Client: The target is an HTH tetR-type domain-containing protein from Eubacteriales, possibly a single domain of it: MSQLTKKAIMASFVRLVNKTPLDKITVKDIVEDCGVNRNTFYYYFQDIYALAEELFRVETGKSVAGEYTYDSWAEGFLRSARFAAENKEAVGHIYNSSCRAYLEAYLYEVTETFMKQYVEREAEGLDVTDGDKTFIVHFYKHALAGLIIEWLKSGMEDDPENITQKLQVFFASSLRAALEKAARPGES

The starting binder is a nanobody: QVQLVESGGGLVQAGGSLRLSCAASGFTISGYDGWWYRQAPGKEREWVAAITYDGSSTWYADSVKGRFTISRDNAKNTVYLQMNSLKPEDTAVYYCNVEGGIFFNGGKEYWGQGTQVTVSA

Predicted complex (target, then binder):
């Protein structure tokens, strides 16, 4: 039964961090919100920060296990930005807390994952080494995650569709071109 | 057409076995936790089993421990419930549920329409 209880505690944290700065959320708040006692909370988590760490670990694992199908790599940015904008209060409270590093690490891991999947599909039919694929993935991972983090730092005020449109206008063909150059002379 | 569809239910005698399948279409379950619930007529829906998105951990209600096994095959986009040593009290509509991560999947849940399992004495 431990997985249901642990899930309820983590879901309660997410609900509360939407309303309250992370550093002001207490164990009492959590246990009252989800209907468990304090001893049950402490069985799973040492404190709220351990809860947040575990939440990000679980969420990273689920996101990394996901399959991502995009028509362009810039759409990955838009999906992440829309999620953050739809959850602006929670994301802002986490970003302005001691848990910022967990959020940033999460963004890098998810960005890397969808870029790996995108590059694998784009490289079908091209003879590109695993080393070159990894290098290209890392370049685009840092570019996209960096843009997401800059956008979060600004308070999520810019329209994410506008950022995505610029990525598409300026860089849409850049990844394909890089793969094609890396594949030389392996053309059939 | 996002769907989750259960199959494999039916009529079986006590002591028998059934294997339920829960197949997803229109989305990929590899980032989703899997759950089975059941509901007998006139009763509240009760939890039966759970499996993590990667299959690394499973949990069972006390009433089914040792008899039921939840599993998944992400390549086939399917969650399974193997039900052995069935008892008349296992008679219910069985529902599959999958739950995505809160961050990128928005906490999306999908429910199947249910499959009837009837265990005769």

Where do they meet?

Consultant: At a mostly helical site. With each chain numbered sequentially, the binder's CDR3 sets F103 against target L55, F56, E59, F83 and Y106. Binder D33 and E99 form salt bridges with target K62 and K7, respectively. Every structure and binding effect we discuss is computed, not measured.

Client: Each trial starts from the best design so far, the parent sequence. The first mutation is N to E at position 105 in CDR3, where the asparagine hydrogen-bonds to target R79. Is the variant a stronger binder or a weaker one?

Consultant: A stronger one, by prediction, and it becomes the parent sequence. E105 forms a salt bridge with target R79, so charge pairing may help in this setting. Neighbouring loop residues also shift their contacts, which could contribute.

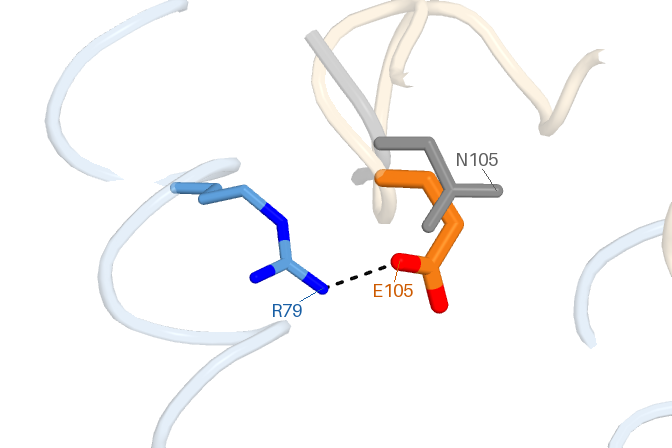
N to E at position 105 beside target R79, with the old side chain gray, the new one orange and the target's residues blue. Only one of the repeated predictions is pictured each time, with dashes for its possible hydrogen bonds; the text counts only contacts that most of the models share.

Client: Trial 2 is F to R at position 104 in CDR3. The phenylalanine rests against target Y68, W73, G76, F77 and V110, and its backbone hydrogen-bonds to S80. Does this favour or disfavour binding?

Consultant: It strongly disfavours predicted binding and is dropped. The binder cannot be placed reliably. A charged side chain probably suits those largely hydrophobic surroundings poorly.

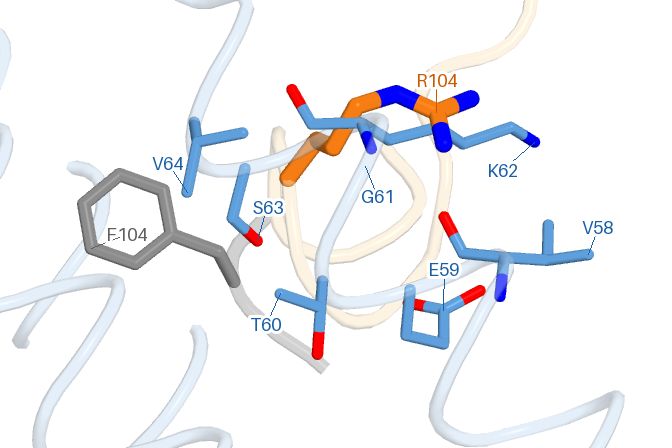
F to R at position 104, overlaid on the parent's pose, with target V58 through V64.

Client: Trial 3 is W to D at position 35 in CDR1, where the tryptophan contacts target Q3, L4 and K7. My colleague thinks the variant binds more poorly. Is that true?

Consultant: No, it is predicted to bind more strongly, and D35 is kept. The aspartate makes no lasting target contact, so the contacts don't explain the gain.

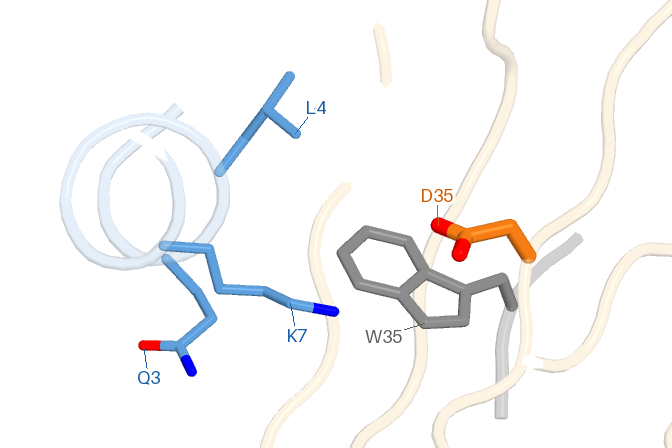
W to D at position 35, with target Q3, L4 and K7.

Client: Trial 4 repeats F to R at position 104, whose ring now lies against only target Y68. True or false: the variant outperforms the parent sequence.

Consultant: False, it is expected to underperform, so F104 stays. The arginine touches target S63 and Y68 and hydrogen-bonds to Y68. In this version of the loop, that may not repay the cost of drawing a charge out of water.

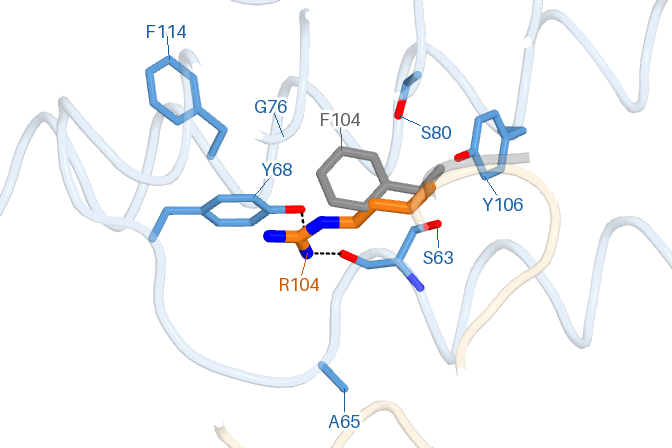
F to R at position 104, with target residues including S63, A65 and Y68.

Client: Trial 5 is E to D at position 109, a CDR3 residue with no persistent target contact. Stronger or weaker?

Consultant: Neither; computed binding is equivalent, and the parent sequence stands. D109 doesn't engage the target either, so keeping the charge on a shorter side chain presumably changes little.

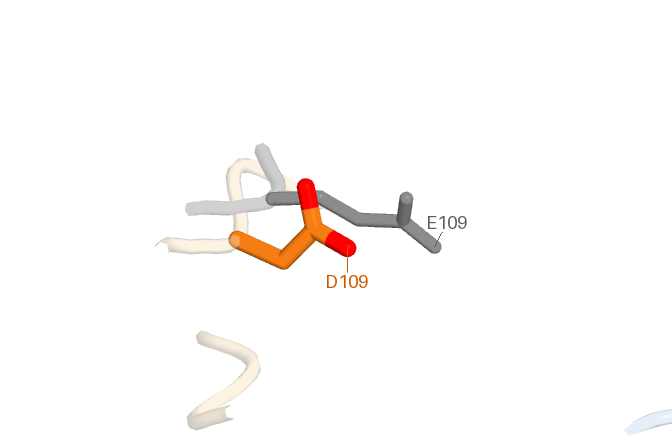
E to D at position 109, with no target residue near enough to draw.

Client: Trial 6 combines I to D at position 102 with F to W at position 104. In CDR3, I102 contacts target E59 and F83, with a backbone hydrogen bond to E59, while F104 contacts target Y68. How does the pair affect binding?

Consultant: It heavily disfavours modelled binding and is discarded. No dependable bound structure emerges. Aspartate beside the target's acidic E59 and hydrophobic F83 is a plausible mismatch, but the bulkier tryptophan could also be responsible.

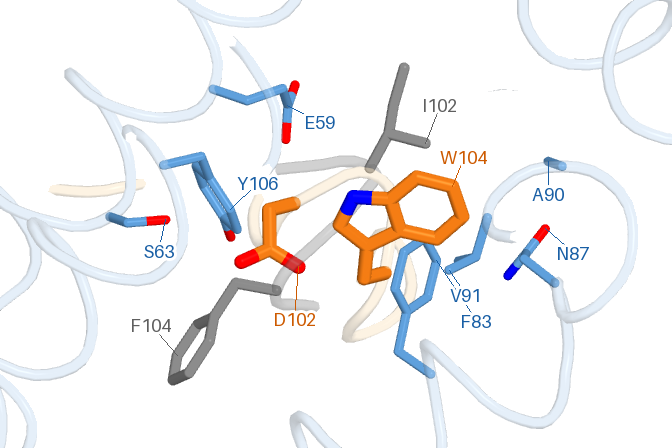
I to D at position 102 and F to W at position 104, overlaid on the parent's pose, with target residues including E59, S63 and F83.

Client: Trial 7 pairs G to S at position 101 with E to N at position 105, both in CDR3. The glycine grazes target E59 and K62, and the glutamate now only brushes target R79. Is my colleague right to expect poorer binding?

Consultant: No, predicted binding is comparable, and neither mutation is kept. S101 meets target K62, and N105 makes a backbone hydrogen bond to target R79. The earlier salt bridge seems dispensable here, although the mutations could offset each other.

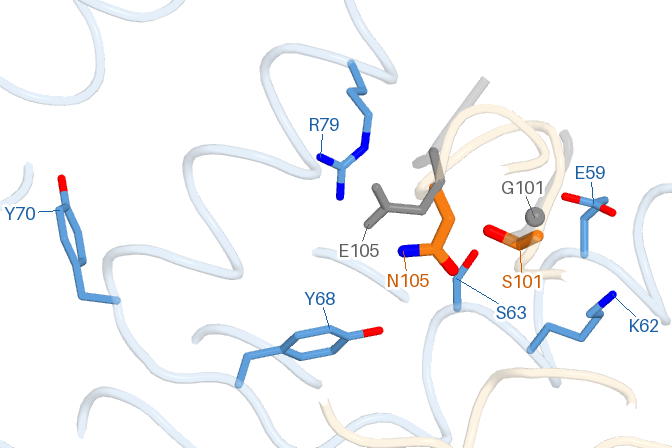
G to S at position 101 and E to N at position 105, with target residues including E59, K62 and R79.

Client: Trial 8 is F to D at position 103 plus E to R at position 105. F103 sits among target L55, F56, E59, F83 and Y106, its backbone hydrogen-bonded to E59, while E105 skims target R79. True or false: this beats the parent sequence.

Consultant: False, it falls far short in the predictions and is set aside. D103 only grazes target S63 and Y106, and R105 lies against target Y68. Losing the ring from a hydrophobic patch is the likely cause, though neither mutation is tested alone.

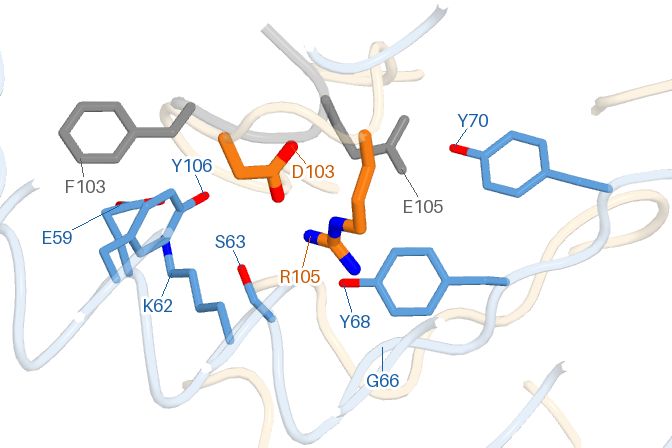
F to D at position 103 and E to R at position 105, with target residues including E59, S63, Y68 and Y106.

Client: Trial 9 is Y to T at position 53 in CDR2, where the tyrosine covers target G61, K62 and A65. Which describes the variant better, stronger or weaker?

Consultant: Much weaker, as modelled, so Y53 stays. Threonine reaches only target K62. Glycine and alanine leave a helix surface open for a broad ring to lie on, and threonine is probably too small to span it.

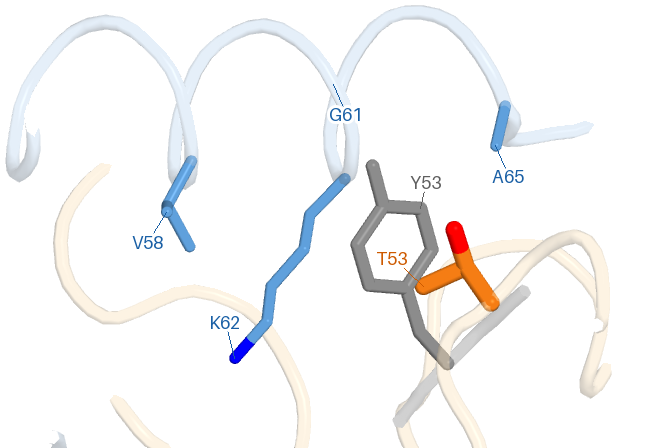
Y to T at position 53, with target V58, G61, K62 and A65.

Client: Trial 10 joins F to R at position 104 with E to Y at position 105. The phenylalanine contacts target Y68, and the glutamate lightly touches target R79. Does this favour or disfavour binding?

Consultant: It favours predicted binding, and both mutations carry forward. R104 fits against target S63, G66 and Y68 and hydrogen-bonds to the backbone of S63, G66 and E67. Y105 just brushes target K62 and G66, while binder F103 loses touch with target F83.

This variant differs from trial 4's only at position 105, so the arginine's value appears to depend on its neighbour. Perhaps replacing the adjacent glutamate frees it to reach the target's backbone carbonyls.

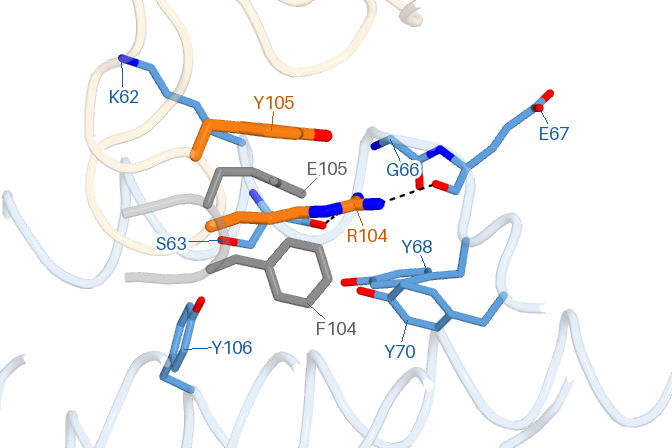
F to R at position 104 and E to Y at position 105, with target residues including S63, G66, E67 and Y68.

Client: Trial 11 is T to K at position 52 in CDR2, where the threonine grazes target Q3, plus R to Y at position 104, replacing that backbone-binding arginine. My colleague expects poorer binding. Your opinion?

Consultant: The predictions side with your colleague by a wide margin, and the parent sequence stands. The variant has no trustworthy placement on the target. Losing the arginine's hydrogen bonds may matter, but so may adding the lysine.

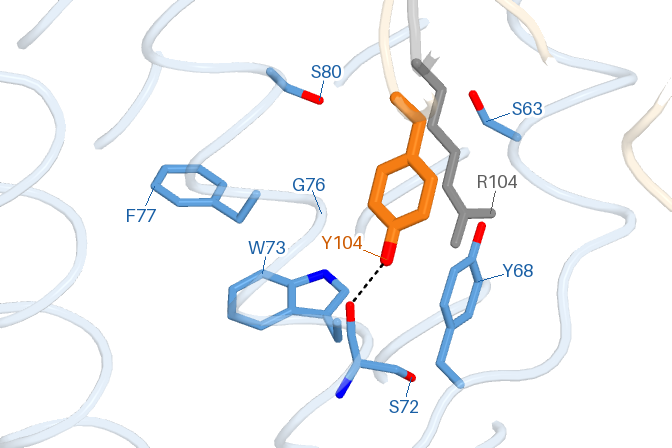
R to Y at position 104, with target residues including S63, Y68 and W73.

Client: Trial 12 is S to L at position 30 in CDR1 and Y to W at position 53. The serine touches target A65, and the tyrosine target G61, K62 and A65. True or false: the variant outperforms the parent sequence.

Consultant: True, it is predicted to, and both mutations are kept. L30 covers target A65 and G66. W53 lies across target V58, G61 and K62 and hydrogen-bonds to the G61 backbone. Elsewhere, binder F103 regains target F83, and binder R104 comes near the target's similarly charged R79. Larger hydrophobic side chains probably cover this surface better, though neither can take the credit alone.

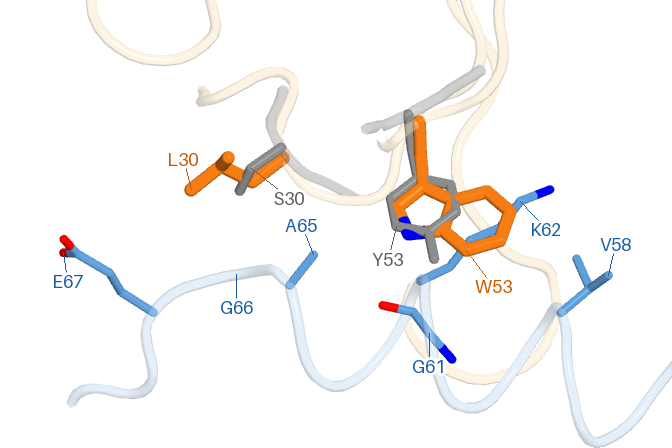
S to L at position 30 and Y to W at position 53, with target V58, G61, K62, A65, G66 and E67.

Client: Trial 13 is D to T at position 33 in CDR1, where the aspartate forms salt bridges with target K7 and K62. A stronger binder or a weaker one?

Consultant: A far weaker one, by computation, so D33 stays. No reliable complex is predicted. Neutral threonine cannot form salt bridges, which suggests that a negative charge between these lysines anchors the binder.

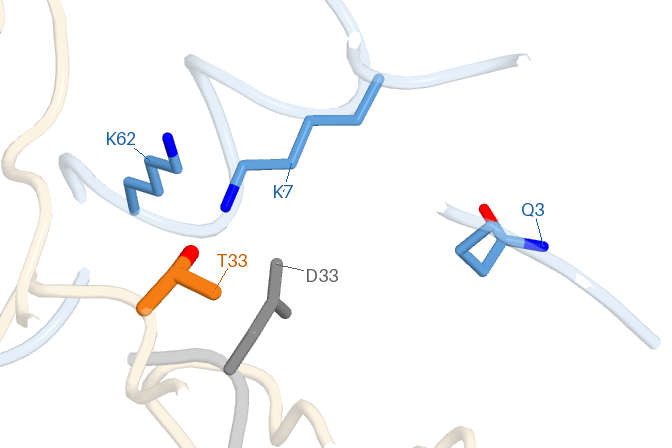
D to T at position 33, with target Q3, K7 and K62.

Client: Trial 14 is G to A at position 31 in CDR1 with Y to M at position 105. The glycine skims target K62 and A65, and the tyrosine target K62 and G66. Is the pair favourable for binding?

Consultant: It is predicted to be highly unfavourable and is dropped. A31 presses on target K62, and M105 has no stable contact. Binder W53 gains target A65 but loses V58 and its hydrogen bond to G61. The added methyl may displace the tryptophan, though losing the tyrosine could also unsettle CDR3.

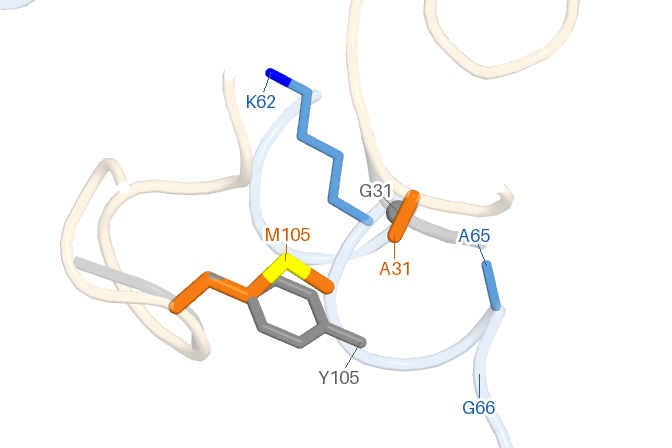
G to A at position 31 and Y to M at position 105, with target K62, A65 and G66.

Client: Trial 15 is R to Y at position 104 alone. The arginine bonds to the backbone of target S63, G66 and E67, touches Y68 and sits near R79. Does the variant bind more poorly, as my colleague thinks?

Consultant: Yes, modelled binding is weaker, so R104 stays. The tyrosine contacts target S63, Y68 and R79 and hydrogen-bonds to Y70 and R79, while binder L30 picks up target E67. The arginine's hold on the backbone apparently outweighs both these contacts and any repulsion from target R79.

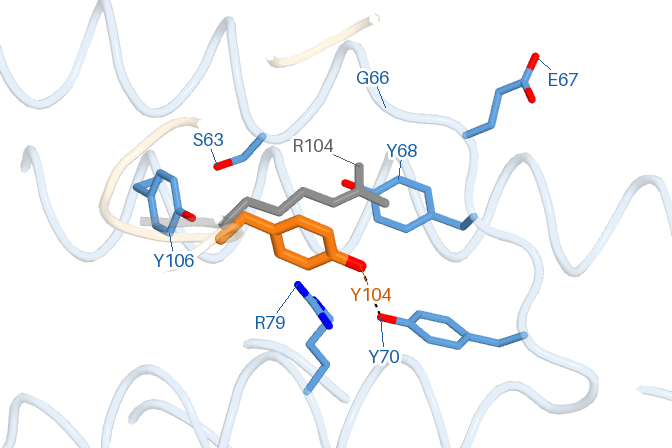
R to Y at position 104, with target residues including S63, Y68, Y70 and R79.

Client: Which design is best overall?

Consultant: The one from trial 12, predicted to bind far better than the start, with a confidently modelled interface. Its new residues are L30, D35, W53, R104 and Y105: QVQLVESGGGLVQAGGSLRLSCAASGFTILGYDGDWYRQAPGKEREWVAAITWDGSSTWYADSVKGRFTISRDNAKNTVYLQMNSLKPEDTAVYYCNVEGGIFRYGGKEYWGQGTQVTVSA

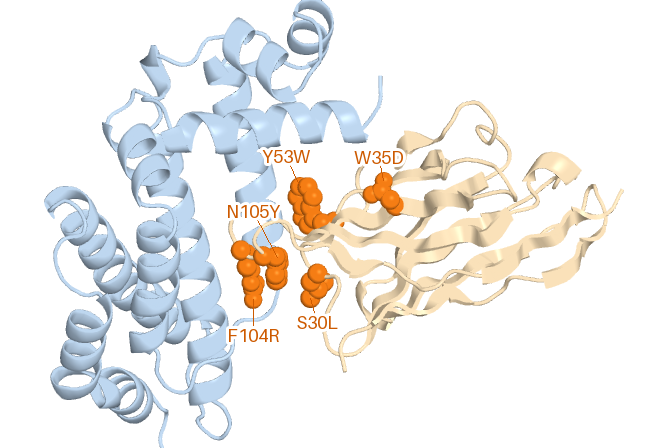
The whole final complex, with the target pale blue, the binder pale orange and side chains that differ from the start as orange spheres.

Client: So what does this target want from a binder?

Consultant: The predictions favour hydrophobic residues at binder positions 102 and 103, with their backbone bonded to target E59 and an aromatic ring against target L55, F56, F83 and Y106. They favour an acid at 33 between target K7 and K62, and a large aromatic at 53 over target G61, accompanied by leucine at 30. Arginine at 104 suits the backbone of target S63, G66 and E67 when tyrosine occupies 105. Binder W47, W59 and E99 meet target L4, Q3 and K7, respectively, but their importance is untested.

The predictions argue against neutralising position 33, shrinking 53 or placing R104 beside E105, and they prefer aspartate to tryptophan at 35. Acids at 102 or 103 and a residue larger than glycine at 31 also look risky, though that evidence comes only from paired mutations.